Scientist: The target is a bacterial peptidase A2 domain-containing protein, with this sequence: MRPLTFPYISLHGKHPLPIIPLELKGPLGWKETMAYVDSGASFSIFSINEAHRLGIDYITGKEFMITVGDGSSIPVYLHRLSAKISRVSFKATIGFSPRLGVGFNLLGRKDVFERFDVTFSDSRRIVIFSPLAK

The starting minibinder is: MEEEEYEEIEEIFGYKFRRRRREKYTEEDVEDLIEYIKNYFKYLKKLIKEAIENGGKNLEEYIKKIAKALKMIAITLILLIKTIKRILKQ

In silico complex, binder last:
Amino acid sequence: MRPLTFPYISLHGKHPLPIIPLELKGPLGWKETMAYVDSGASFSIFSINEAHRLGIDYITGKEFMITVGDGSSIPVYLHRLSAKISRVSFKATIGFSPRLGVGFNLLGRKDVFERFDVTFSDSRRIVIFSPLAK
Amino acid sequence: MEEEEYEEIEEIFGYKFRRRRREKYTEEDVEDLIEYIKNYFKYLKKLIKEAIENGGKNLEEYIKKIAKALKMIAITLILLIKTIKRILKQ
């Protein structure tokens, strides 16, 4: 399958980041969103506002506590959702957290880096998702 | 990506369910709805357990949450039935 290429995005004049558009599916249908591609995150973590937009009560997910950079723990509620990056659809475990401390959603490793080879080219300010043959 | 091809398909108890225009229903839609129902049943079970463990404290609040969970199960079941019907007729 052909690679999917995304330009880095500059938020509020800050250094460009590998933030990509994607879609998640809830009871209210497919909704567009954005997420930072974070190879350091084991799980994808989205704000609870994203759950609300999808029509998902975030609290119904499986509660999982994660440790963040300052050593504190935040709750994440895991849901298995259909996701779509460009025209590639797949099932993914998506966590929602009321305590997401960064200003953007995170697209983590589980169910994503197993399905795509993800290439970051900072010099070209692009991120490339190459679907794996399985 | 920016194209607005959504249409309003269903309204159940004030909840509006939309799909992309010309998108057909699949077994994945059924699987997604079943997963949502499972999560609400797990949450309902958790709420009932907590209400019992609290010995009746905040009973009114727990009853409201349980009632909402039951409502959402009903809405999602209705949507599941309609989705199955659409798959069989498309």

Colleague: All structures and effects here are computed rather than measured, with each outcome drawn from comparing predicted interfaces.

Scientist: The first trial is Asp32Glu, in the binder's first helix. What happens?

Colleague: Predicted affinity falls, so the starting design remains the working design. Asp32 forms salt bridges with the target's Lys25 and Lys91 and a hydrogen bond with its Ser82. Glutamate keeps the charge but reaches farther, and the complex can no longer be modelled reliably. The site may need a short side chain.

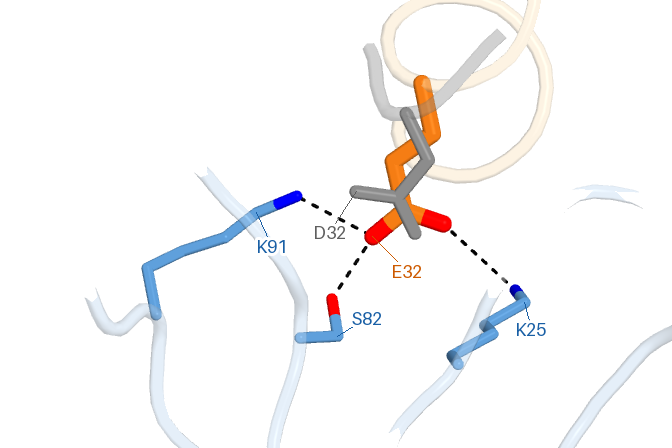
Asp32Glu with target Lys25, Ser82 and Lys91, showing the old side chain in gray, the new one in orange and target residues in blue. Throughout, dashed lines are the polar contacts of just the one model drawn; the text follows the consensus of the predictions, so the two can differ.

Scientist: What about Phe17His, in the second strand, with Asp32Asn?

Colleague: That variant is predicted to bind worse and is dropped. Phe17 lies against the target's Pro27 and Leu28, and histidine is more polar. Asparagine keeps aspartate's size but lacks the charge that attracts the target's lysines. The binder's placement becomes uncertain, and either mutation could be responsible.

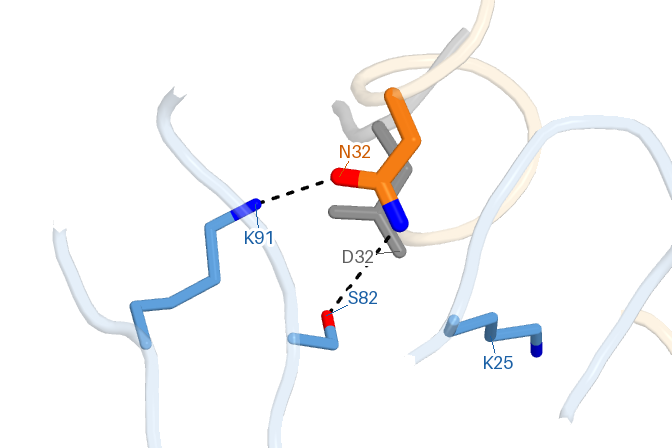
Asp32Asn with target Lys25, Ser82 and Lys91.

Scientist: Next is Phe41Ile in the first helix, with Thr76Leu in the second.

Colleague: Predicted affinity rises, and both enter the working design. Position 41 has no consistent target contact before or after. Thr76 has none either, but Leu76 reaches the target's Pro27, a plausible nonpolar match. The binder also shifts: its Arg18 gains a salt bridge to target Glu23 as its Arg20 loses one, its Phe17 leaves Pro27, and its own Glu23 loses a hydrogen bond to target Trp30. Neither mutation can be credited alone.

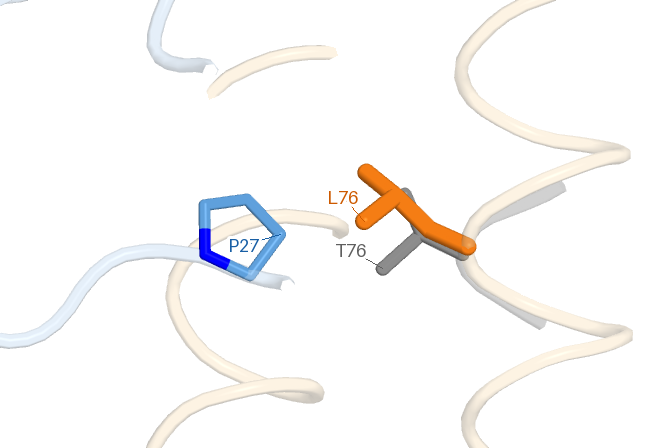
Thr76Leu with target Pro27.

Scientist: And Tyr15Phe, in the second strand?

Colleague: It is expected to enhance affinity and is carried forward. The mutation removes a hydroxyl, but neither residue touches the target consistently. The binder shifts again and its Arg18 loses the salt bridge to target Glu23. The contacts don't explain this gain.

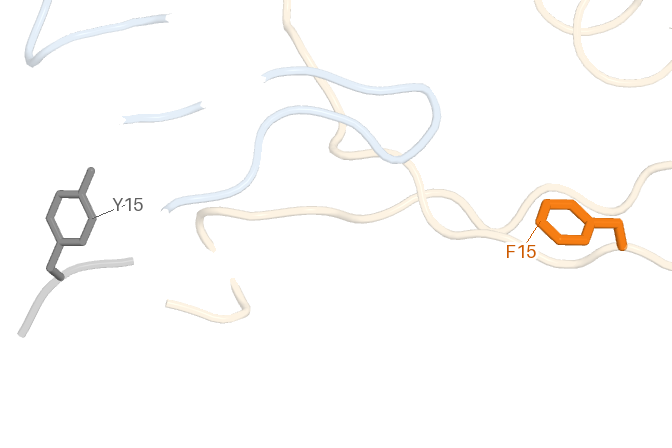
Tyr15Phe, with the old binder laid onto the new pose and no target residue close enough to draw.

Scientist: How does Tyr40His, in the first helix, fare?

Colleague: It is predicted to bind much more weakly and is discarded. Tyr40 hydrogen-bonds to the target's Asp57 and rests against both Asp57 and Thr60. Histidine keeps only the Thr60 contact, perhaps because its smaller ring cannot fill the same space. The binder's Glu35 also leaves target Arg80, although its Leu33 and Tyr36 gain contacts with target Pro27 and Leu81, respectively.

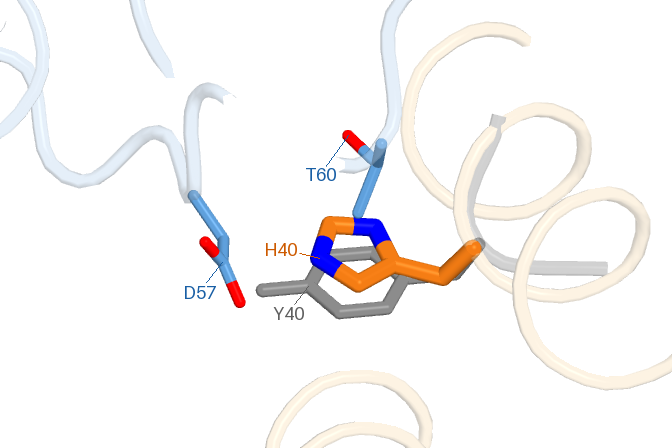
Tyr40His with target Asp57 and Thr60.

Scientist: Suppose Asp32Glu is paired with Lys68Arg, in the second helix.

Colleague: Predicted affinity falls sharply, and neither is kept. Both preserve charge, but Asp32's links to target Lys25, Lys91 and Ser82 and Lys68's salt bridge to target Asp57 give way to an uncertain arrangement. Glutamate was already unfavorable alone, though this trial cannot separate its share from arginine's.

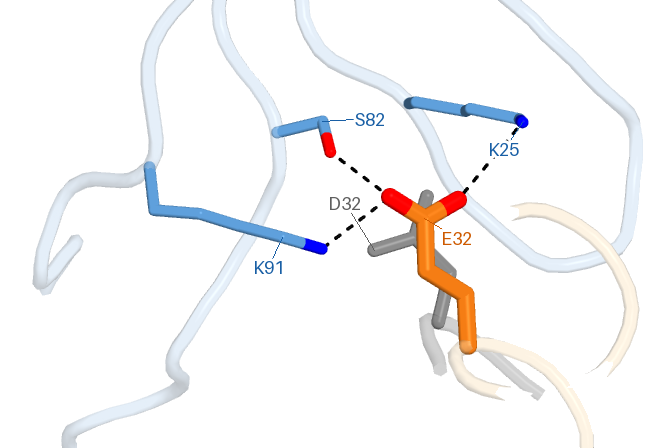
Asp32Glu with target Lys25, Ser82 and Lys91.

Scientist: What do Arg19Ile, in the second strand, and Ala69Ile, in the second helix, do?

Colleague: The pair is predicted to bind more tightly and joins the working design. Arg19 has no lasting target contact, whereas Ile19 nestles against the target's Leu28. The binder's Arg20 gains a backbone-to-backbone hydrogen bond with Leu28 and a salt bridge with target Glu32, although its Glu5 approaches the like-charged target Glu23. Isoleucine suits strands and may steady this edge. Position 69 has no consistent target contact either way, but could contribute through the binder's fold.

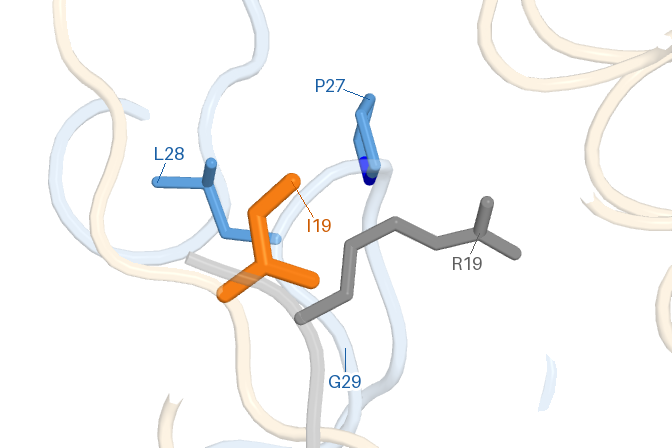
Arg19Ile with target Pro27, Leu28 and Gly29.

Scientist: Then comes Phe17Leu, on that same strand.

Colleague: This is predicted to bind better, so Leu17 stays. Phenylalanine sits against the target's Leu28, while the smaller leucine only grazes it. That reduced contact offers no clear reason for the gain, but the aromatic ring appears dispensable.

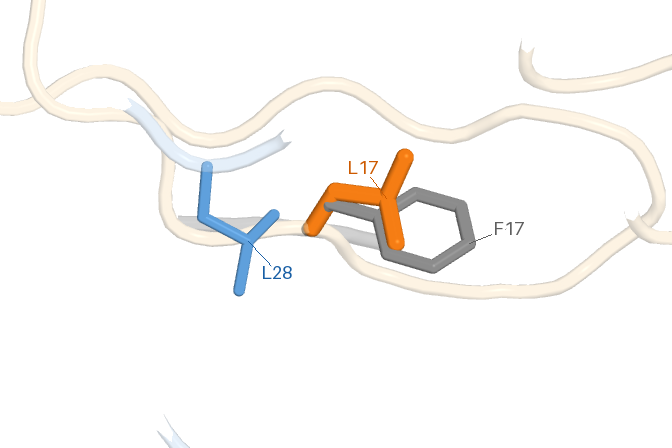
Phe17Leu with target Leu28.

Scientist: What about Tyr40Phe with Tyr43Arg, both in the first helix?

Colleague: They are expected to reduce affinity greatly and are left out. Tyr40 now hydrogen-bonds to both the backbone and side chain of target Asp57, and phenylalanine lacks the hydroxyl for that. Tyr43 covers the target's Ile59 and Thr60, a surface probably less suited to charged arginine. No dependable complex emerges, and the two effects cannot be separated.

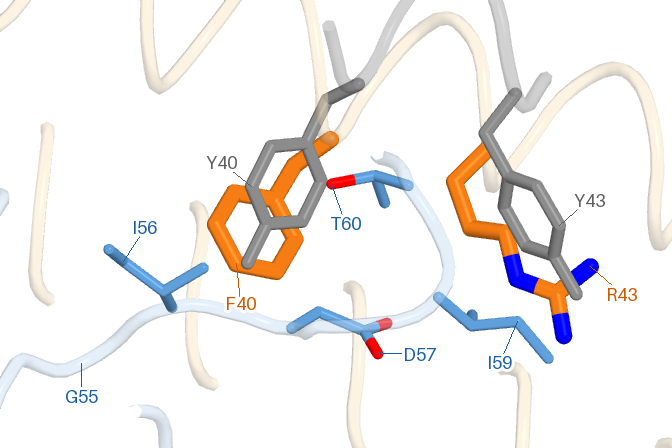
Tyr40Phe and Tyr43Arg with target Gly55, Ile56, Asp57, Ile59 and Thr60.

Scientist: And Tyr40Thr by itself?

Colleague: Predicted affinity falls steeply, with no trustworthy placement of the binder, so Tyr40 stays. Threonine has a hydroxyl, but holds it close to the backbone. It probably can neither reach target Asp57 nor replace the ring's packing against Asp57 and Thr60.

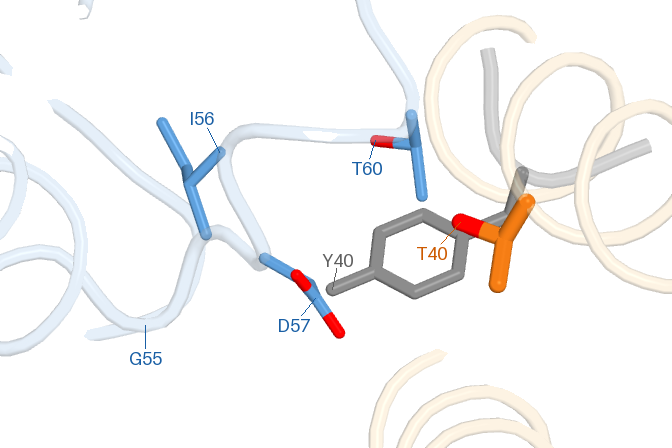
Tyr40Thr with target Gly55, Ile56, Asp57 and Thr60.

Scientist: How does Tyr40His do in the current working design?

Colleague: Again it is predicted to bind far worse and is dropped. This time histidine keeps a hydrogen bond to target Asp57 and touches Thr60, but loses the packing against Asp57 and the bond to its backbone. The binder's Tyr36 also loses its hydrogen bond to the backbone of target Gly26. Simply reaching Asp57 seems insufficient.

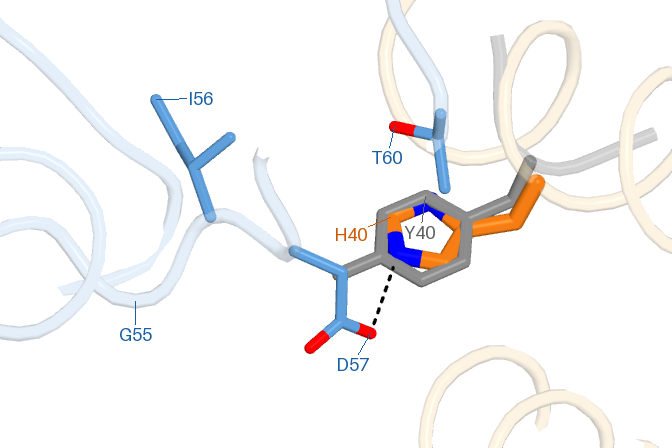
Tyr40His with target Gly55, Ile56, Asp57 and Thr60.

Scientist: The next trial is Glu28Thr, early in the first helix.

Colleague: It is expected to reduce affinity, so Glu28 remains. Glutamate hydrogen-bonds to the target's Ser82, while the shorter, neutral threonine merely brushes Ser82 and Lys25. The binder's Ile19 and the backbone of its Arg20 also let go of target Leu28, suggesting that this helix contact helps position the strand.

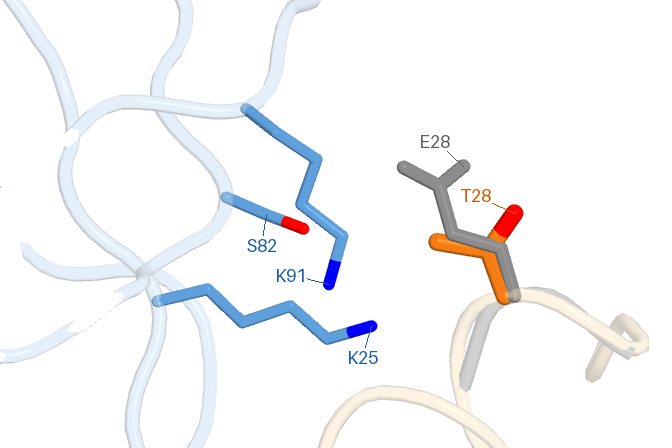
Glu28Thr with target Lys25, Ser82 and Lys91.

Scientist: What happens with Arg20Lys in the second strand and Glu35Tyr in the first helix?

Colleague: The variant is predicted to bind more weakly and is set aside. Lys20 keeps the backbone bond to target Leu28 and leans on Trp30, but loses arginine's contact with Gly29, hydrogen bond to the Trp30 backbone and salt bridge to Glu32. Tyr35 retains glutamate's contact with target Arg80 and adds a hydrogen bond to its backbone. Elsewhere, the binder's Glu28 gains a salt bridge to target Lys91, while its Tyr36 loses the bond to target Gly26. Arginine's broader hydrogen-bonding group may matter, but either mutation could cause the decline.

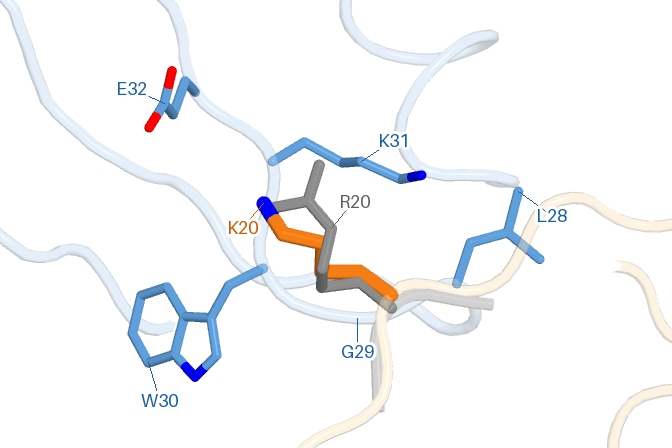
Arg20Lys with target Leu28, Gly29, Trp30, Lys31 and Glu32.

Scientist: And Arg20Lys with Tyr40His?

Colleague: Predicted affinity falls a long way, and the working design is unchanged. Lys20 holds only the backbone bond to target Leu28. His40 still reaches target Asp57 and Thr60, but lacks tyrosine's fuller engagement of Asp57. Histidine alone already brings a large predicted loss, so lysine's share is unclear.

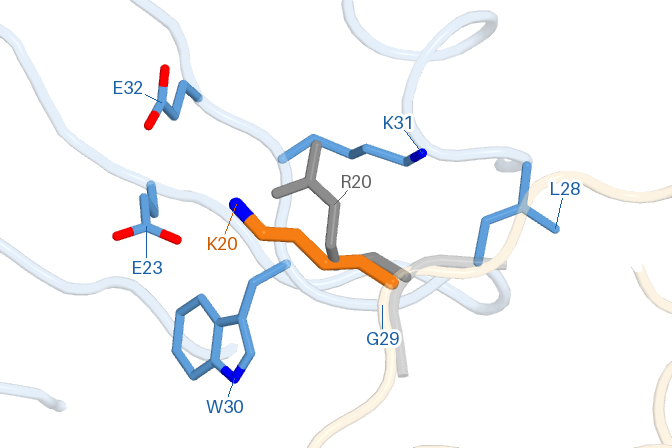
Arg20Lys with target Glu23, Leu28, Gly29, Trp30, Lys31 and Glu32.

Scientist: What does Asp32Ser do?

Colleague: It is expected to reduce affinity substantially and is not adopted. Serine hydrogen-bonds to target Lys91, but the salt bridges to Lys25 and Lys91 and the bond to Ser82 disappear. The binder's Ile19 and Arg20 also lose their hold on target Leu28. Taken with the glutamate and asparagine variants, this suggests the site needs both aspartate's charge and its length.

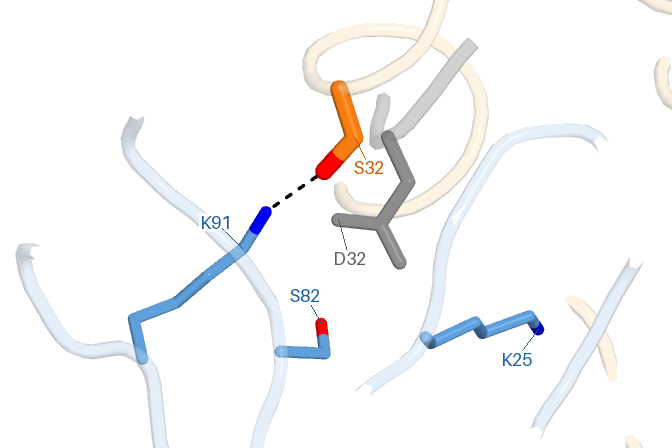
Asp32Ser with target Lys25, Ser82 and Lys91.

Scientist: How about Arg18Ala, in the second strand, with Glu35Gln?

Colleague: That combination is predicted to bind worse, so both are dropped. Arg18 only skims the target's Leu28 and Lys31, while Ala18 makes a backbone hydrogen bond to Lys31. Neutral Gln35 loses glutamate's contact with the positively charged target Arg80. The binder's Tyr36 loses its bond to target Gly26 and its Asn39 leaves target Thr60, although its Leu33 and Leu79 reach target Pro27. A looser first helix may be the cost, but neither mutation is isolated.

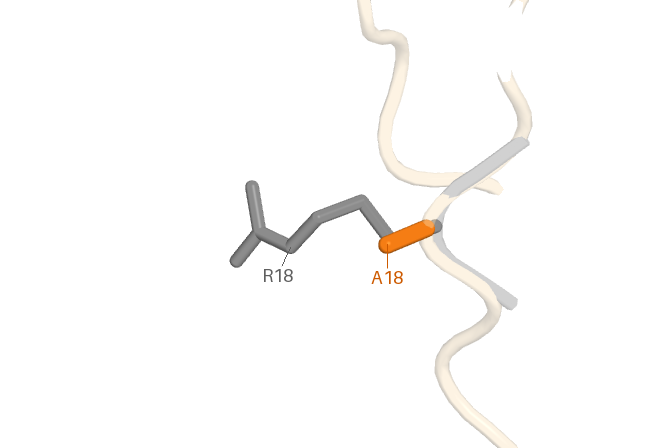
Arg18Ala, with no target residue close enough to draw.

Scientist: Next, Arg18Gln with Tyr40Leu?

Colleague: Predicted affinity falls markedly, and neither is retained. The modelled complex is too uncertain to assign new contacts. Arg18 has little hold on the target, whereas leucine cannot supply Tyr40's hydrogen bonds to target Asp57. That makes position 40 the likelier cause, though glutamine may contribute.

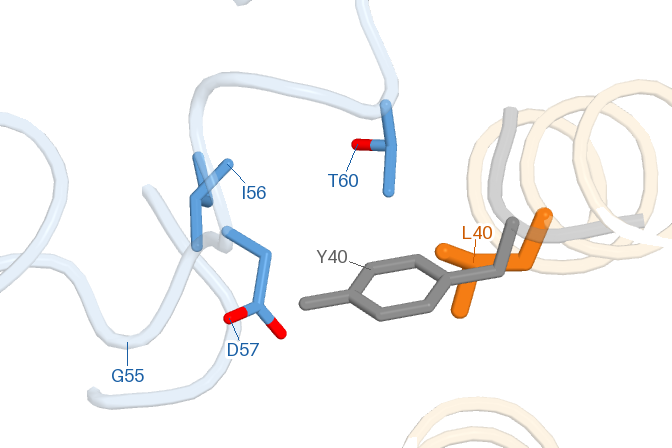
Tyr40Leu, laid onto the earlier design's pose, with target Gly55, Ile56, Asp57 and Thr60.

Scientist: And Arg20Val with Tyr40Arg?

Colleague: This variant is predicted to bind far more weakly and is discarded too. Valine cannot form Arg20's salt bridge to target Glu32. Arginine at 40 could in principle pair with target Asp57, but its flexible chain may be a poor substitute for tyrosine's ring. With no reliable arrangement and two mutations, the cause remains open.

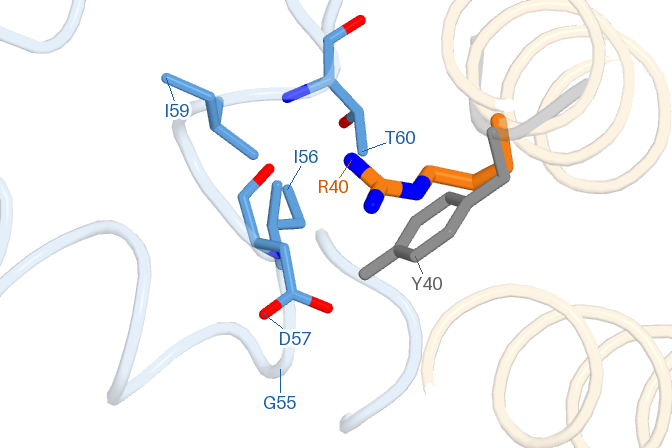
Tyr40Arg, laid onto the earlier design's pose, with target Gly55, Ile56, Asp57, Ile59 and Thr60.

Scientist: Which design comes out best overall?

Colleague: The one carrying Tyr15Phe, Phe17Leu, Arg19Ile, Phe41Ile, Ala69Ile and Thr76Leu. It is predicted to bind far better than the start, with a confidently modelled interface. Its sequence is: MEEEEYEEIEEIFGFKLRIRRREKYTEEDVEDLIEYIKNYIKYLKKLIKEAIENGGKNLEEYIKKIAKILKMIAILLILLIKTIKRILKQ

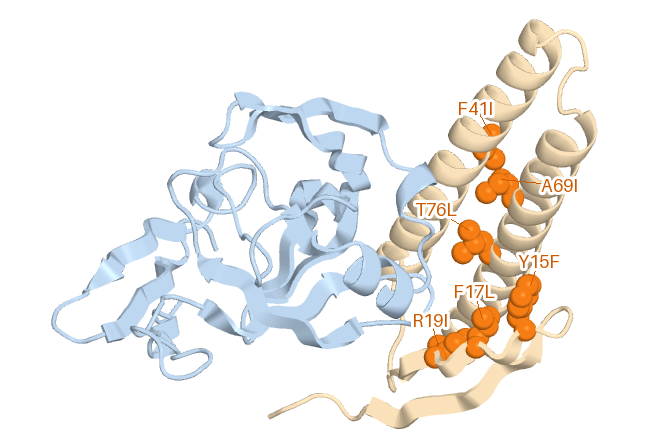
The whole final complex, with the target pale blue, the binder pale orange and side chains that differ from the start as orange spheres.

Scientist: So what does this target want from a binder?

Colleague: The predictions favor a first helix anchored by Asp32, against target Lys25, Lys91 and Ser82, and by Tyr40, whose ring and hydroxyl engage target Asp57 and Thr60. Around them, the binder's Glu28 bonds to target Ser82, Asp29 pairs with target Lys25, Tyr36 lies along target Lys25 to Pro27, and Tyr43 covers target Ile59 and Thr60.

They also favor nonpolar side chains at the target's Pro27 and Leu28 loop, supplied by the binder's Leu76 and Ile19, with Arg20 linking to the loop's backbone and to target Glu32. Support for those three comes from paired mutations, so it is less direct. Phe15 and Leu17 are each favored for reasons the contacts leave unclear.

The predictions argue against lengthening or neutralizing Asp32, replacing Tyr40 even with another ring, and trading Glu28 for a short neutral residue. At the anchors, similar chemistry appears insufficient without the same reach and shape.